# Reshaping a nanobody against a cyclophilin-like domain-containing protein

Target, cyclophilin-like domain-containing protein: MKQIMGATFLAAVLTLNLGGSALAQDRIVISSDWGKVTAELADNAAARALSAMLPLTIEMDDHLRQEKTGDLPAALPAAPRQRDFSAGTLGLWSAGDFVIYYREGRVPQPGIVILGQIQGDVSIFDRPGKLTIKVEKTR

Starting nanobody, numbered sequentially along the chain: QLQLVESGGGLVQAGGSLRLSCTASGSVDSWGWFRQGPGKEREFVASIGNFSGTTYYVDSVKGRFTISRDNAKNTLYLQMNSLKSEDTAVYYCAAKTIVGLKKVLHWGKGTRVTVSS

Computed backbone of the complex, before any changes:
């Protein structure tokens, strides 16, 4: 009887440790001189690989007032592609060609990998010019 | 390798009109116009998405400039009406292409627009 109660306390401690940390790792913060937003990462191999290389500093250029684009330091693995995207989509063209869309749109075949979705004011990116971002896991 | 050839620039009086053209040597994803005035940085003017058809304009040209595309001629246009002296600039065609899943931004050599009072 006393040993079973002791094992129950240890099991409860183990379950708490296993559950909490993994769920907190699905979100990121993107910060810059223009503001800070959070994003929710997609559930695919490319998004997981991106998460594993954080924190990152990325220099972004503006393409045609549709998107900010920059290079990752390493290639990401393949994942399913799609053509339609919303404002706030975090996208991947080539294996290291990272994009923040601040407008919705549609691209030619074979499409882009969706890395995540910004939760907040995407309009902070809706202006011309270069921007340096810092990308970090949430705490 | 994509080539962009602009034409239609020139000297025009304030209140006048010009139409700029840009012919592309191959397929583009989206394209638009930028300009660089004397002593200024290059600024965005207008763009059009190839598949969405969505247009966007900088506020200073809204209602005066119209961007359009002729798919049969693979040509981008900028119709500029009610021109002002602050519209004086070199106008650049810019196009986004996709090469091996990499986005590439291409620039034309520019065409000069001078608006005289």
């Amino acid at each position: 009887m006393k040993q079973i109660m002791g094992a129950t306390f240890l099991a409860a401690v183990l379950t708490l440790n296993l559950g909490g940390s993994a769920l907190a790792q699905d979100r990121i913060v993107i910060s810059s001189d223009w503001g800070k937003v959070t994003a929710e990462l997609a559930d695919n191999a490319a998004a997981r690989a991106l998460s594993a290389m954080l924190p990152l500093t990325i220099e972004m250029d503006d393409h045609l007032r549709q998107e900010k684009t920059g290079d990752l330091p390493a290639a990401l693995p393949a994942a399913p592609r799609q053509r339609d995207f919303s404002a706030g989509t975090l996208g991947l063209w080539s294996a290291g060609d990272f994009v923040i869309y601040y407008r919705e749109g549609r691209v030619p075949q074979p499409g882009i990998v969706i890395l995540g979705q910004i939760q907040g004011d995407v309009s902070i990116f809706d202006r011309p010019g270069k921007l340096t971002i810092k990308v970090e896991k949430t705490r | 390798q994509l080539q962009l050839v602009e034409s239609g620039g020139g000297l025009v009086q304030a209140g006048g009109s010009l139409r700029l053209s840009c012919t592309a040597s191959g397929s583009v994803d989206s394209w638009g116009w930028f300009r660089q005035g004397p002593g200024k940085e290059r600024e965005f003017v207008a763009s059009i998405g190839n598949f969405s058809g969505t247009t966007y304009y900088v506020d200073s040209v809204k209602g005066r400039f119209t961007i359009s595309r002729d798919n049969a001629k693979n040509t981008l246009y900028l119709q500029m009406n009610s021109l002002k002296s602050e519209d004086t600039a070199v106008y650049y065609c810019a196009a986004k292409t996709i090469v091996g899943l990499k986005k590439v931004l291409h620039w034309g050599k520019g065409t000069r627009v001078t608006v005289s009072s």

None of these binders was made or tested, and every structure and binding effect is a prediction.

## CDR3 and the target's acidic residues

The first variant, K103Y in the binder's third binding loop (CDR3), scored below the starting design. K103 had made a salt bridge and a backbone hydrogen bond with target D97, hydrogen-bonded to T69, and lain against W93 and V99. Tyrosine could not supply that charge, but the variant had no reliable pose to show what went missing. The starting design remained the current lead.

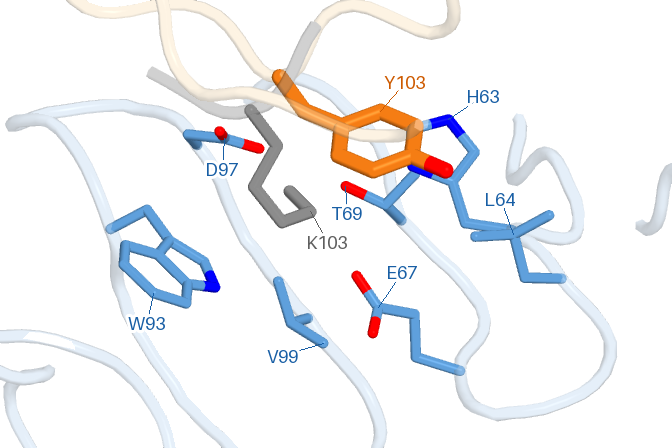
K103Y is overlaid on the earlier pose near target T69, W93 and D97, with the old side chain gray, the new one orange and target residues blue. The close-ups each come from a single predicted structure, whose polar contacts are dashed; the discussion ignores those that don't recur across predictions.

Together, D29S, A94Q and L101F were disfavored by the calculation. Binder D29 had rested on target P108, and binder A94 had grazed target L64. Binder L101 had nestled against target R81, S94 and P110, with a backbone hydrogen bond to S94. The new placement was uncertain, and no single replacement could be blamed.

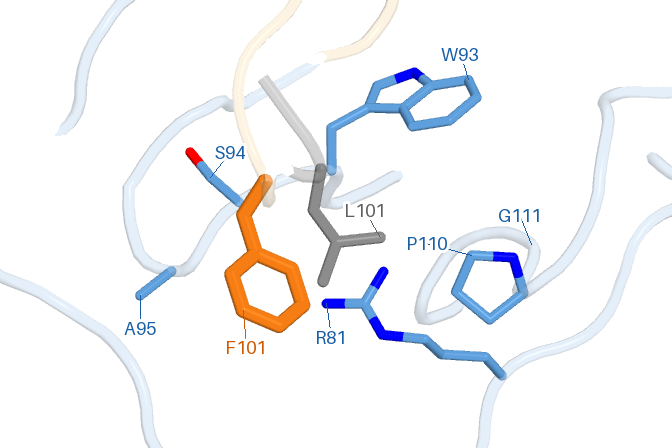
L101F is overlaid on the earlier pose beside target R81, S94 and P110.

K96R scored below the current lead. Binder K96 had formed a salt bridge with target E67. Arginine kept the charge yet gave no dependable pose, suggesting that lysine's reach or smaller tip also mattered.

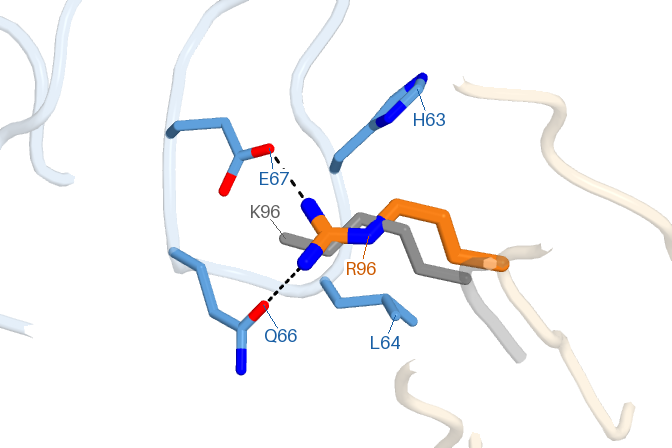
K96R is shown near target Q66 and E67.

The calculation disfavored K102L with K103R. These binder lysines had paired with target D71 and D97, respectively. Leucine removed one charge and arginine reshaped the other, but the modelled complex was too uncertain to show the effect of either.

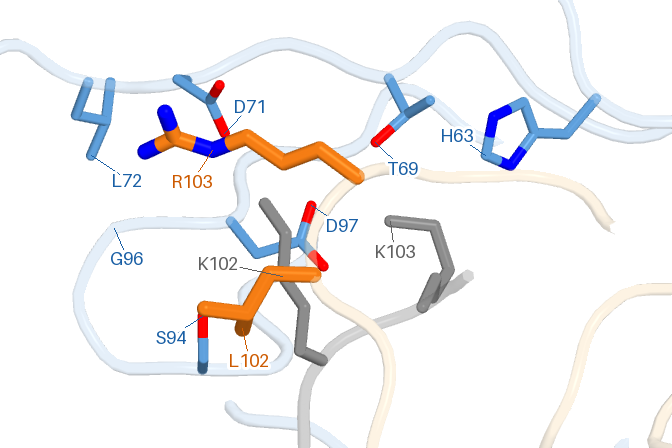
K102L and K103R are overlaid on the earlier pose near target T69, D71 and D97.

## Around target L64, S94 and P108

W31I with L105Q scored below the current lead. Binder L105 had covered target H63 and L64, while binder W31 only brushed L64. Polar glutamine may have suited this patch less than leucine, though the variant could not be placed reliably and W31I may have contributed.

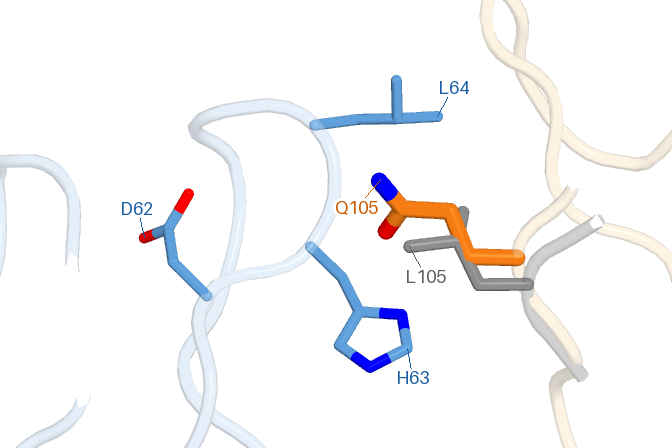
L105Q is shown beside target H63 and L64.

F51A and T54S, both in CDR2, were disfavored as a pair. Binder F51 had leaned on target P108, whereas binder T54 had no lasting contact. Losing the ring against proline was a plausible cost, with no trustworthy pose to confirm it.

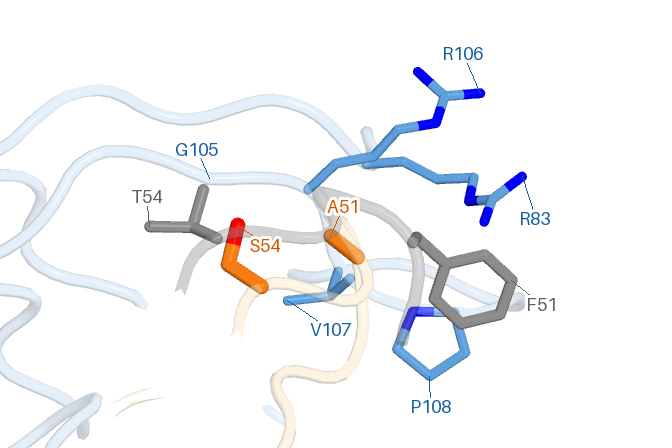
F51A and T54S are shown near target R83, R106 and P108.

A variant with L101N and K102H scored below the current lead. It removed the leucine lying against target R81, S94 and P110, and put a mostly neutral histidine where lysine had paired with target D71. Its binding position was unresolved, and either loss could have mattered.

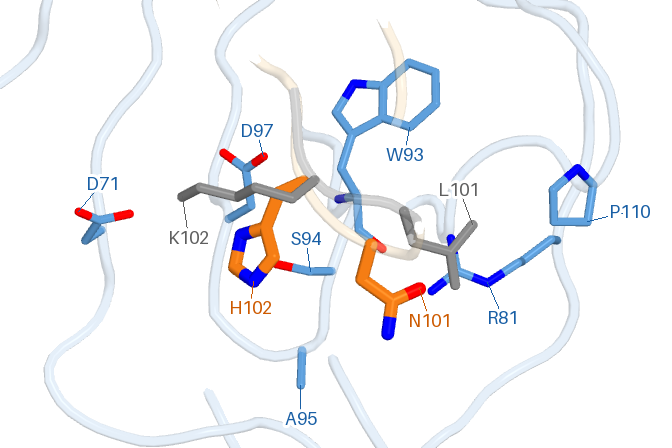
L101N and K102H are overlaid on the earlier pose near target D71, S94 and P110.

The calculation also disfavored G100N with L101G. Binder G100 had only skimmed target S94, but glycine permits backbone bends that most residues resist. Moving it along the loop while removing the leucine may have altered the turn, although no clear pose emerged.

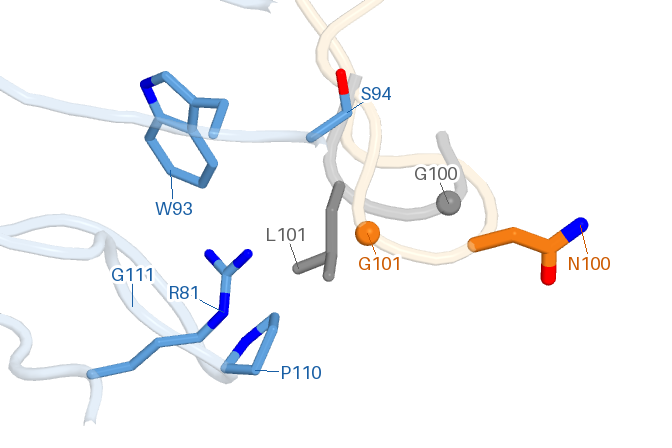
G100N and L101G are shown near target R81, S94 and P110.

S47T, Y56Q and L101I together scored below the current lead. Binder S47 had hydrogen-bonded to the backbone of target L64, and binder Y56 had lain against target R103. The variant lost that ring and added branching near the backbone at 47 and 101. Its placement was doubtful, and these effects could not be separated.

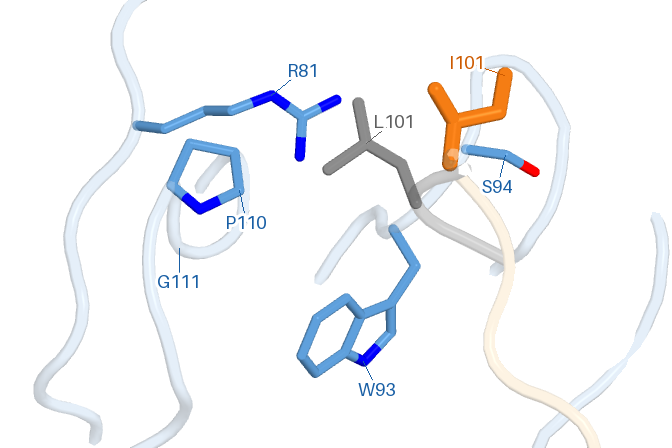
L101I is overlaid on the earlier pose beside target R81, S94 and P110.

The combination of G32I, Y56W and L101Y was disfavored. Each replacement added bulk, near target L64, R103 and S94, respectively. Crowding was a possible cause, but no convincing complex was available to inspect.

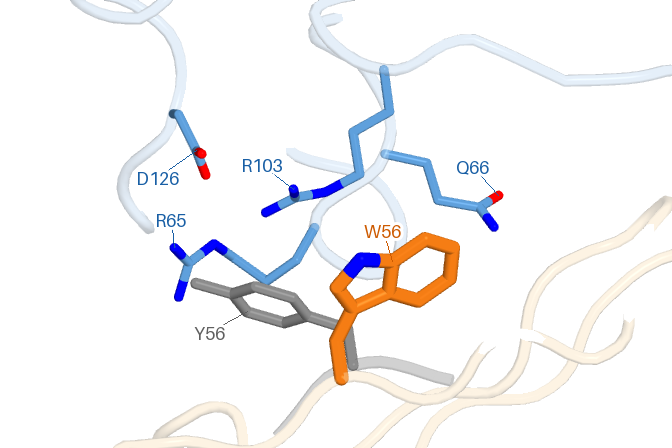
Y56W is overlaid on the earlier pose near target R65 and R103.

## Target W93 and the neighboring arginines

On its own, I98Q scored below the current lead, which was still the starting design. Binder I98 had packed against target W93. Glutamine yielded no settled pose, consistent with the tryptophan preferring a nonpolar partner here.

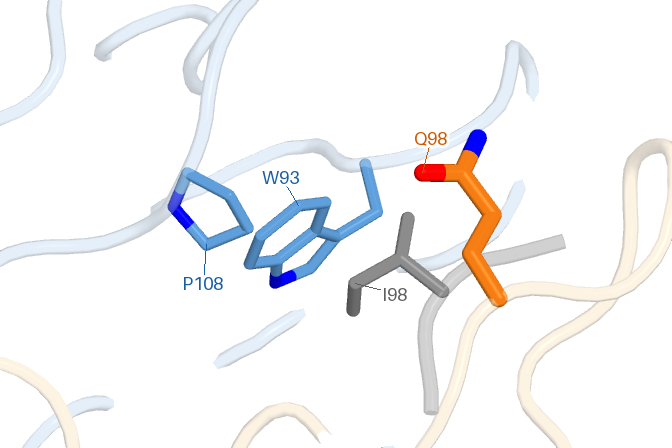
I98Q is overlaid on the earlier pose beside target W93 and P108.

D29Y with F51D scored above the starting design and became the current lead. Binder Y29 kept the contact with target P108 and also reached W93. Binder D51 gave up phenylalanine's packing on P108 for a salt bridge with target R83, and binder K96 gained contact with target L64. In effect, a ring and an acid traded places, probably giving each a more suitable neighbor, though neither replacement was tried alone.

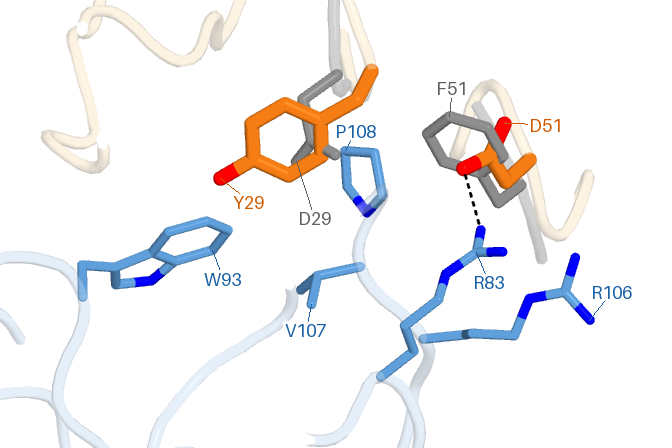
D29Y and F51D are shown with target R83, W93 and P108.

Added to that design, G49N scored far below it. Binder G49 had made no persistent target contact, and the variant could not be positioned with confidence, so contacts did not explain the drop.

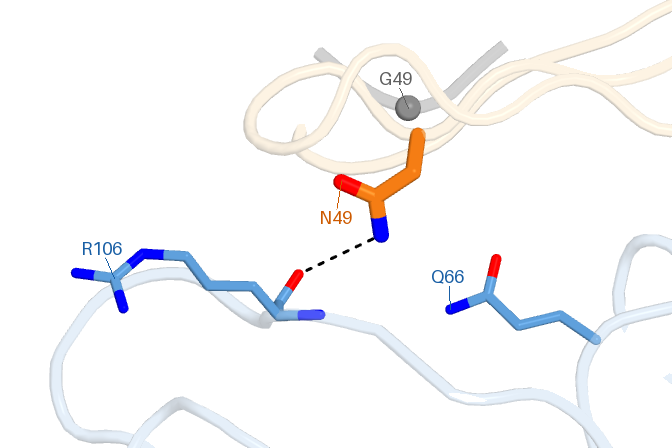
G49N is shown near target Q66 and R106.

The calculation favored I98V, which was carried into the current lead. Valine touched target W93 and P108, just as isoleucine had in the preceding design. Binder K103 meanwhile exchanged its backbone hydrogen bond to target D97 for packing against it. The smaller nonpolar side chain may have let the loop settle differently, but the contacts gave no clear reason for the gain.

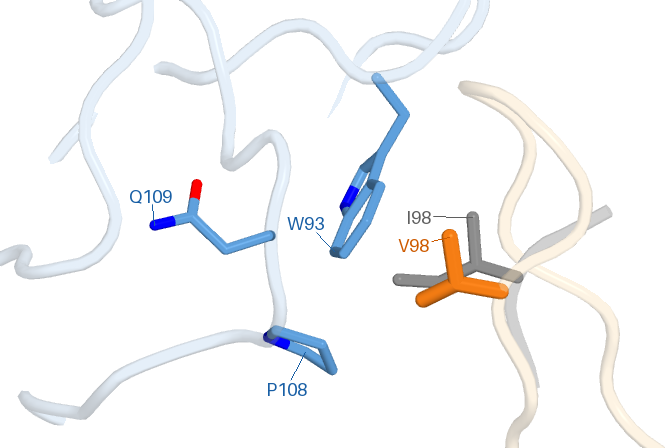
I98V is shown beside target W93 and P108.

## The CDR3 tip and target S94 to D97

Y29H, D51Y and K103P together were strongly disfavored. In the current lead, binder Y29 now touched only target P108, and binder D51 merely grazed target R83 and R106. The new H29 reached target W93, V107 and P108, and Y51 also met P108. Binder P103 still lay against target W93 and D97 but lacked lysine's hydrogen bond to T69 and salt bridge to D97.

Elsewhere, binder K102 picked up a salt bridge to target D97, and binder K96 shifted its packing from target L64 to E67. Binder V98 and L101 lost target P108 and R81, respectively. Proline may have distorted CDR3, though its effect was not isolated.

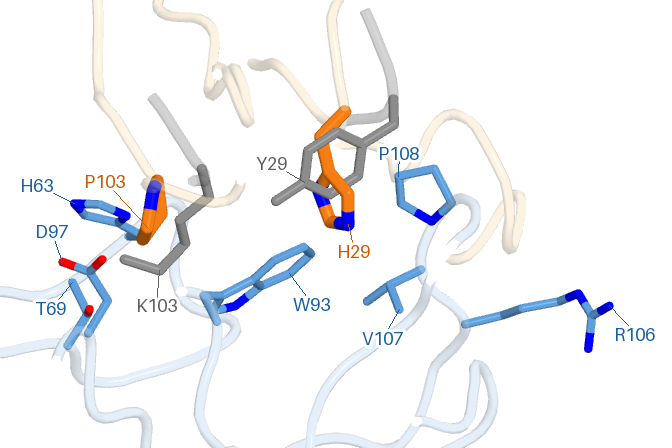
Y29H and K103P are shown with target T69, W93, D97 and P108.

G49N, L101G and K103S together scored above the current lead and were all kept. The pose shifted, and binder N49 hydrogen-bonded to the backbone of target R106. Binder G101 lost leucine's packing, but its backbone now bonded to target A95 as well as S94. Binder S103 retained only the contact with target W93, while binder K102 gained a salt bridge to target D71 and packing against D97. Binder Y29 added target V107, and binder S47 let go of target L64.

G49N had been strongly disfavored alone, and L101G had been disfavored alongside G100N. Perhaps the smaller CDR3 residues allowed a pose with room for asparagine, but the gain could be credited only to the combination.

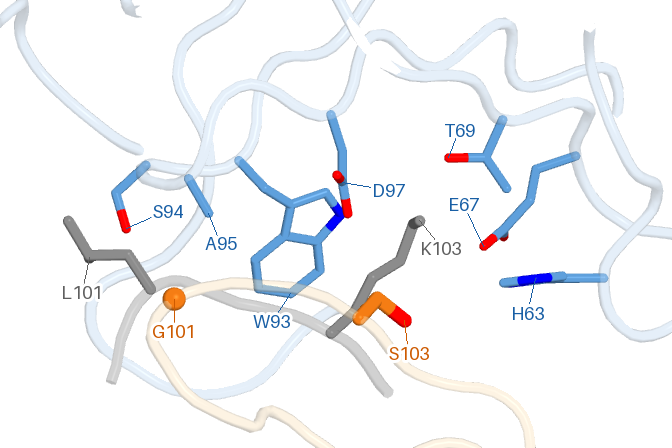
L101G and K103S are shown with target W93, S94, A95 and D97.

Y56F with G101F scored far below the current lead. Without its hydroxyl, binder residue 56 lost the hydrogen bond to target R103, though it lay against R103 and R65. Binder F101 restored packing on target R81, S94 and P110 but lost the backbone bond to A95. Binder Y29 also lost target W93, binder K96 its hydrogen bond to target Q66, and binder K102 its salt bridge to target D71. The added packing apparently did not repay these losses.

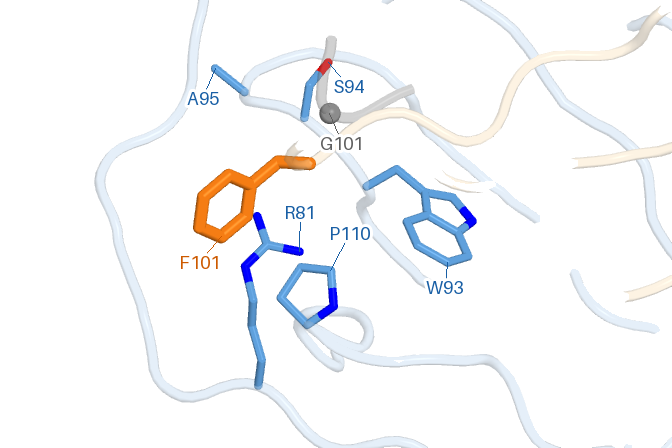
G101F is shown beside target R81, S94, A95 and P110.

The calculation strongly disfavored S103Y with L105H. Binder S103 had touched target W93, and binder L105 had covered target H63 and L64. No credible pose was found. Tyrosine may have been a poor fit at 103, as K103Y also suggested, or histidine a poor substitute for leucine.

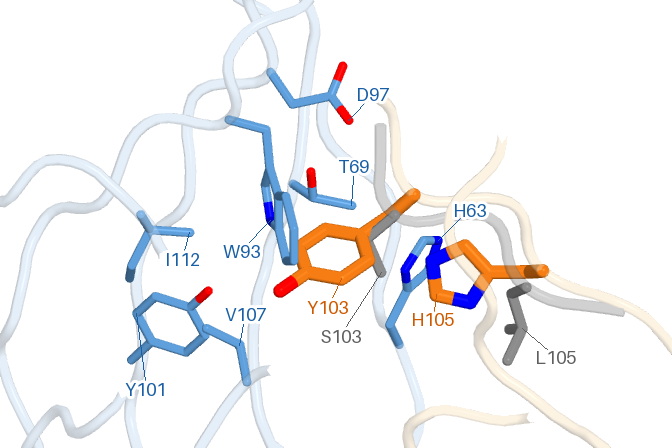
S103Y and L105H are overlaid on the earlier pose near target H63, W93 and D97.

## The whole interface

The best design carried D29Y, G49N, F51D, I98V, L101G and K103S. It scored far above the start, and its interface was predicted with confidence.

Its sequence: QLQLVESGGGLVQAGGSLRLSCTASGSVYSWGWFRQGPGKEREFVASINNDSGTTYYVDSVKGRFTISRDNAKNTLYLQMNSLKSEDTAVYYCAAKTVVGGKSVLHWGKGTRVTVSS

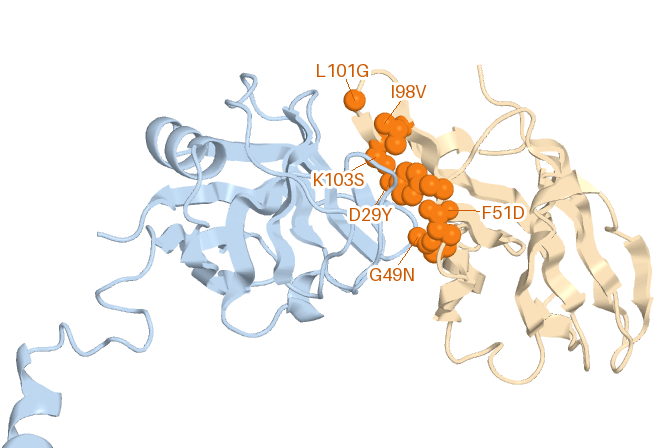
The final complex is shown with the target pale blue, the binder pale orange and side chains that differ from the start as orange spheres.

The predictions favored nonpolar cover for two target patches: aromatic Y29 and compact V98 of the binder over W93 and P108, and binder F34, F44 and L105 around L64. They also favored complementary charges, with binder D51 facing target R83, binder K96 facing target E67, and binder K102 facing target D71 and D97. Hydrogen bonds ran from binder Y56 to target R103, from binder N49 to target R106, and from the backbone of binder G101 to target S94 and A95.

Small residues at binder positions 101 and 103 were favored as a set with N49. The calculation disfavored glutamine at 98, arginine at 96, tyrosine at 103 and N49 introduced alone. Variants with aromatic residues at 101, polar residues at 105 or any replacement of Y56 also scored lower, although each carried other changes too.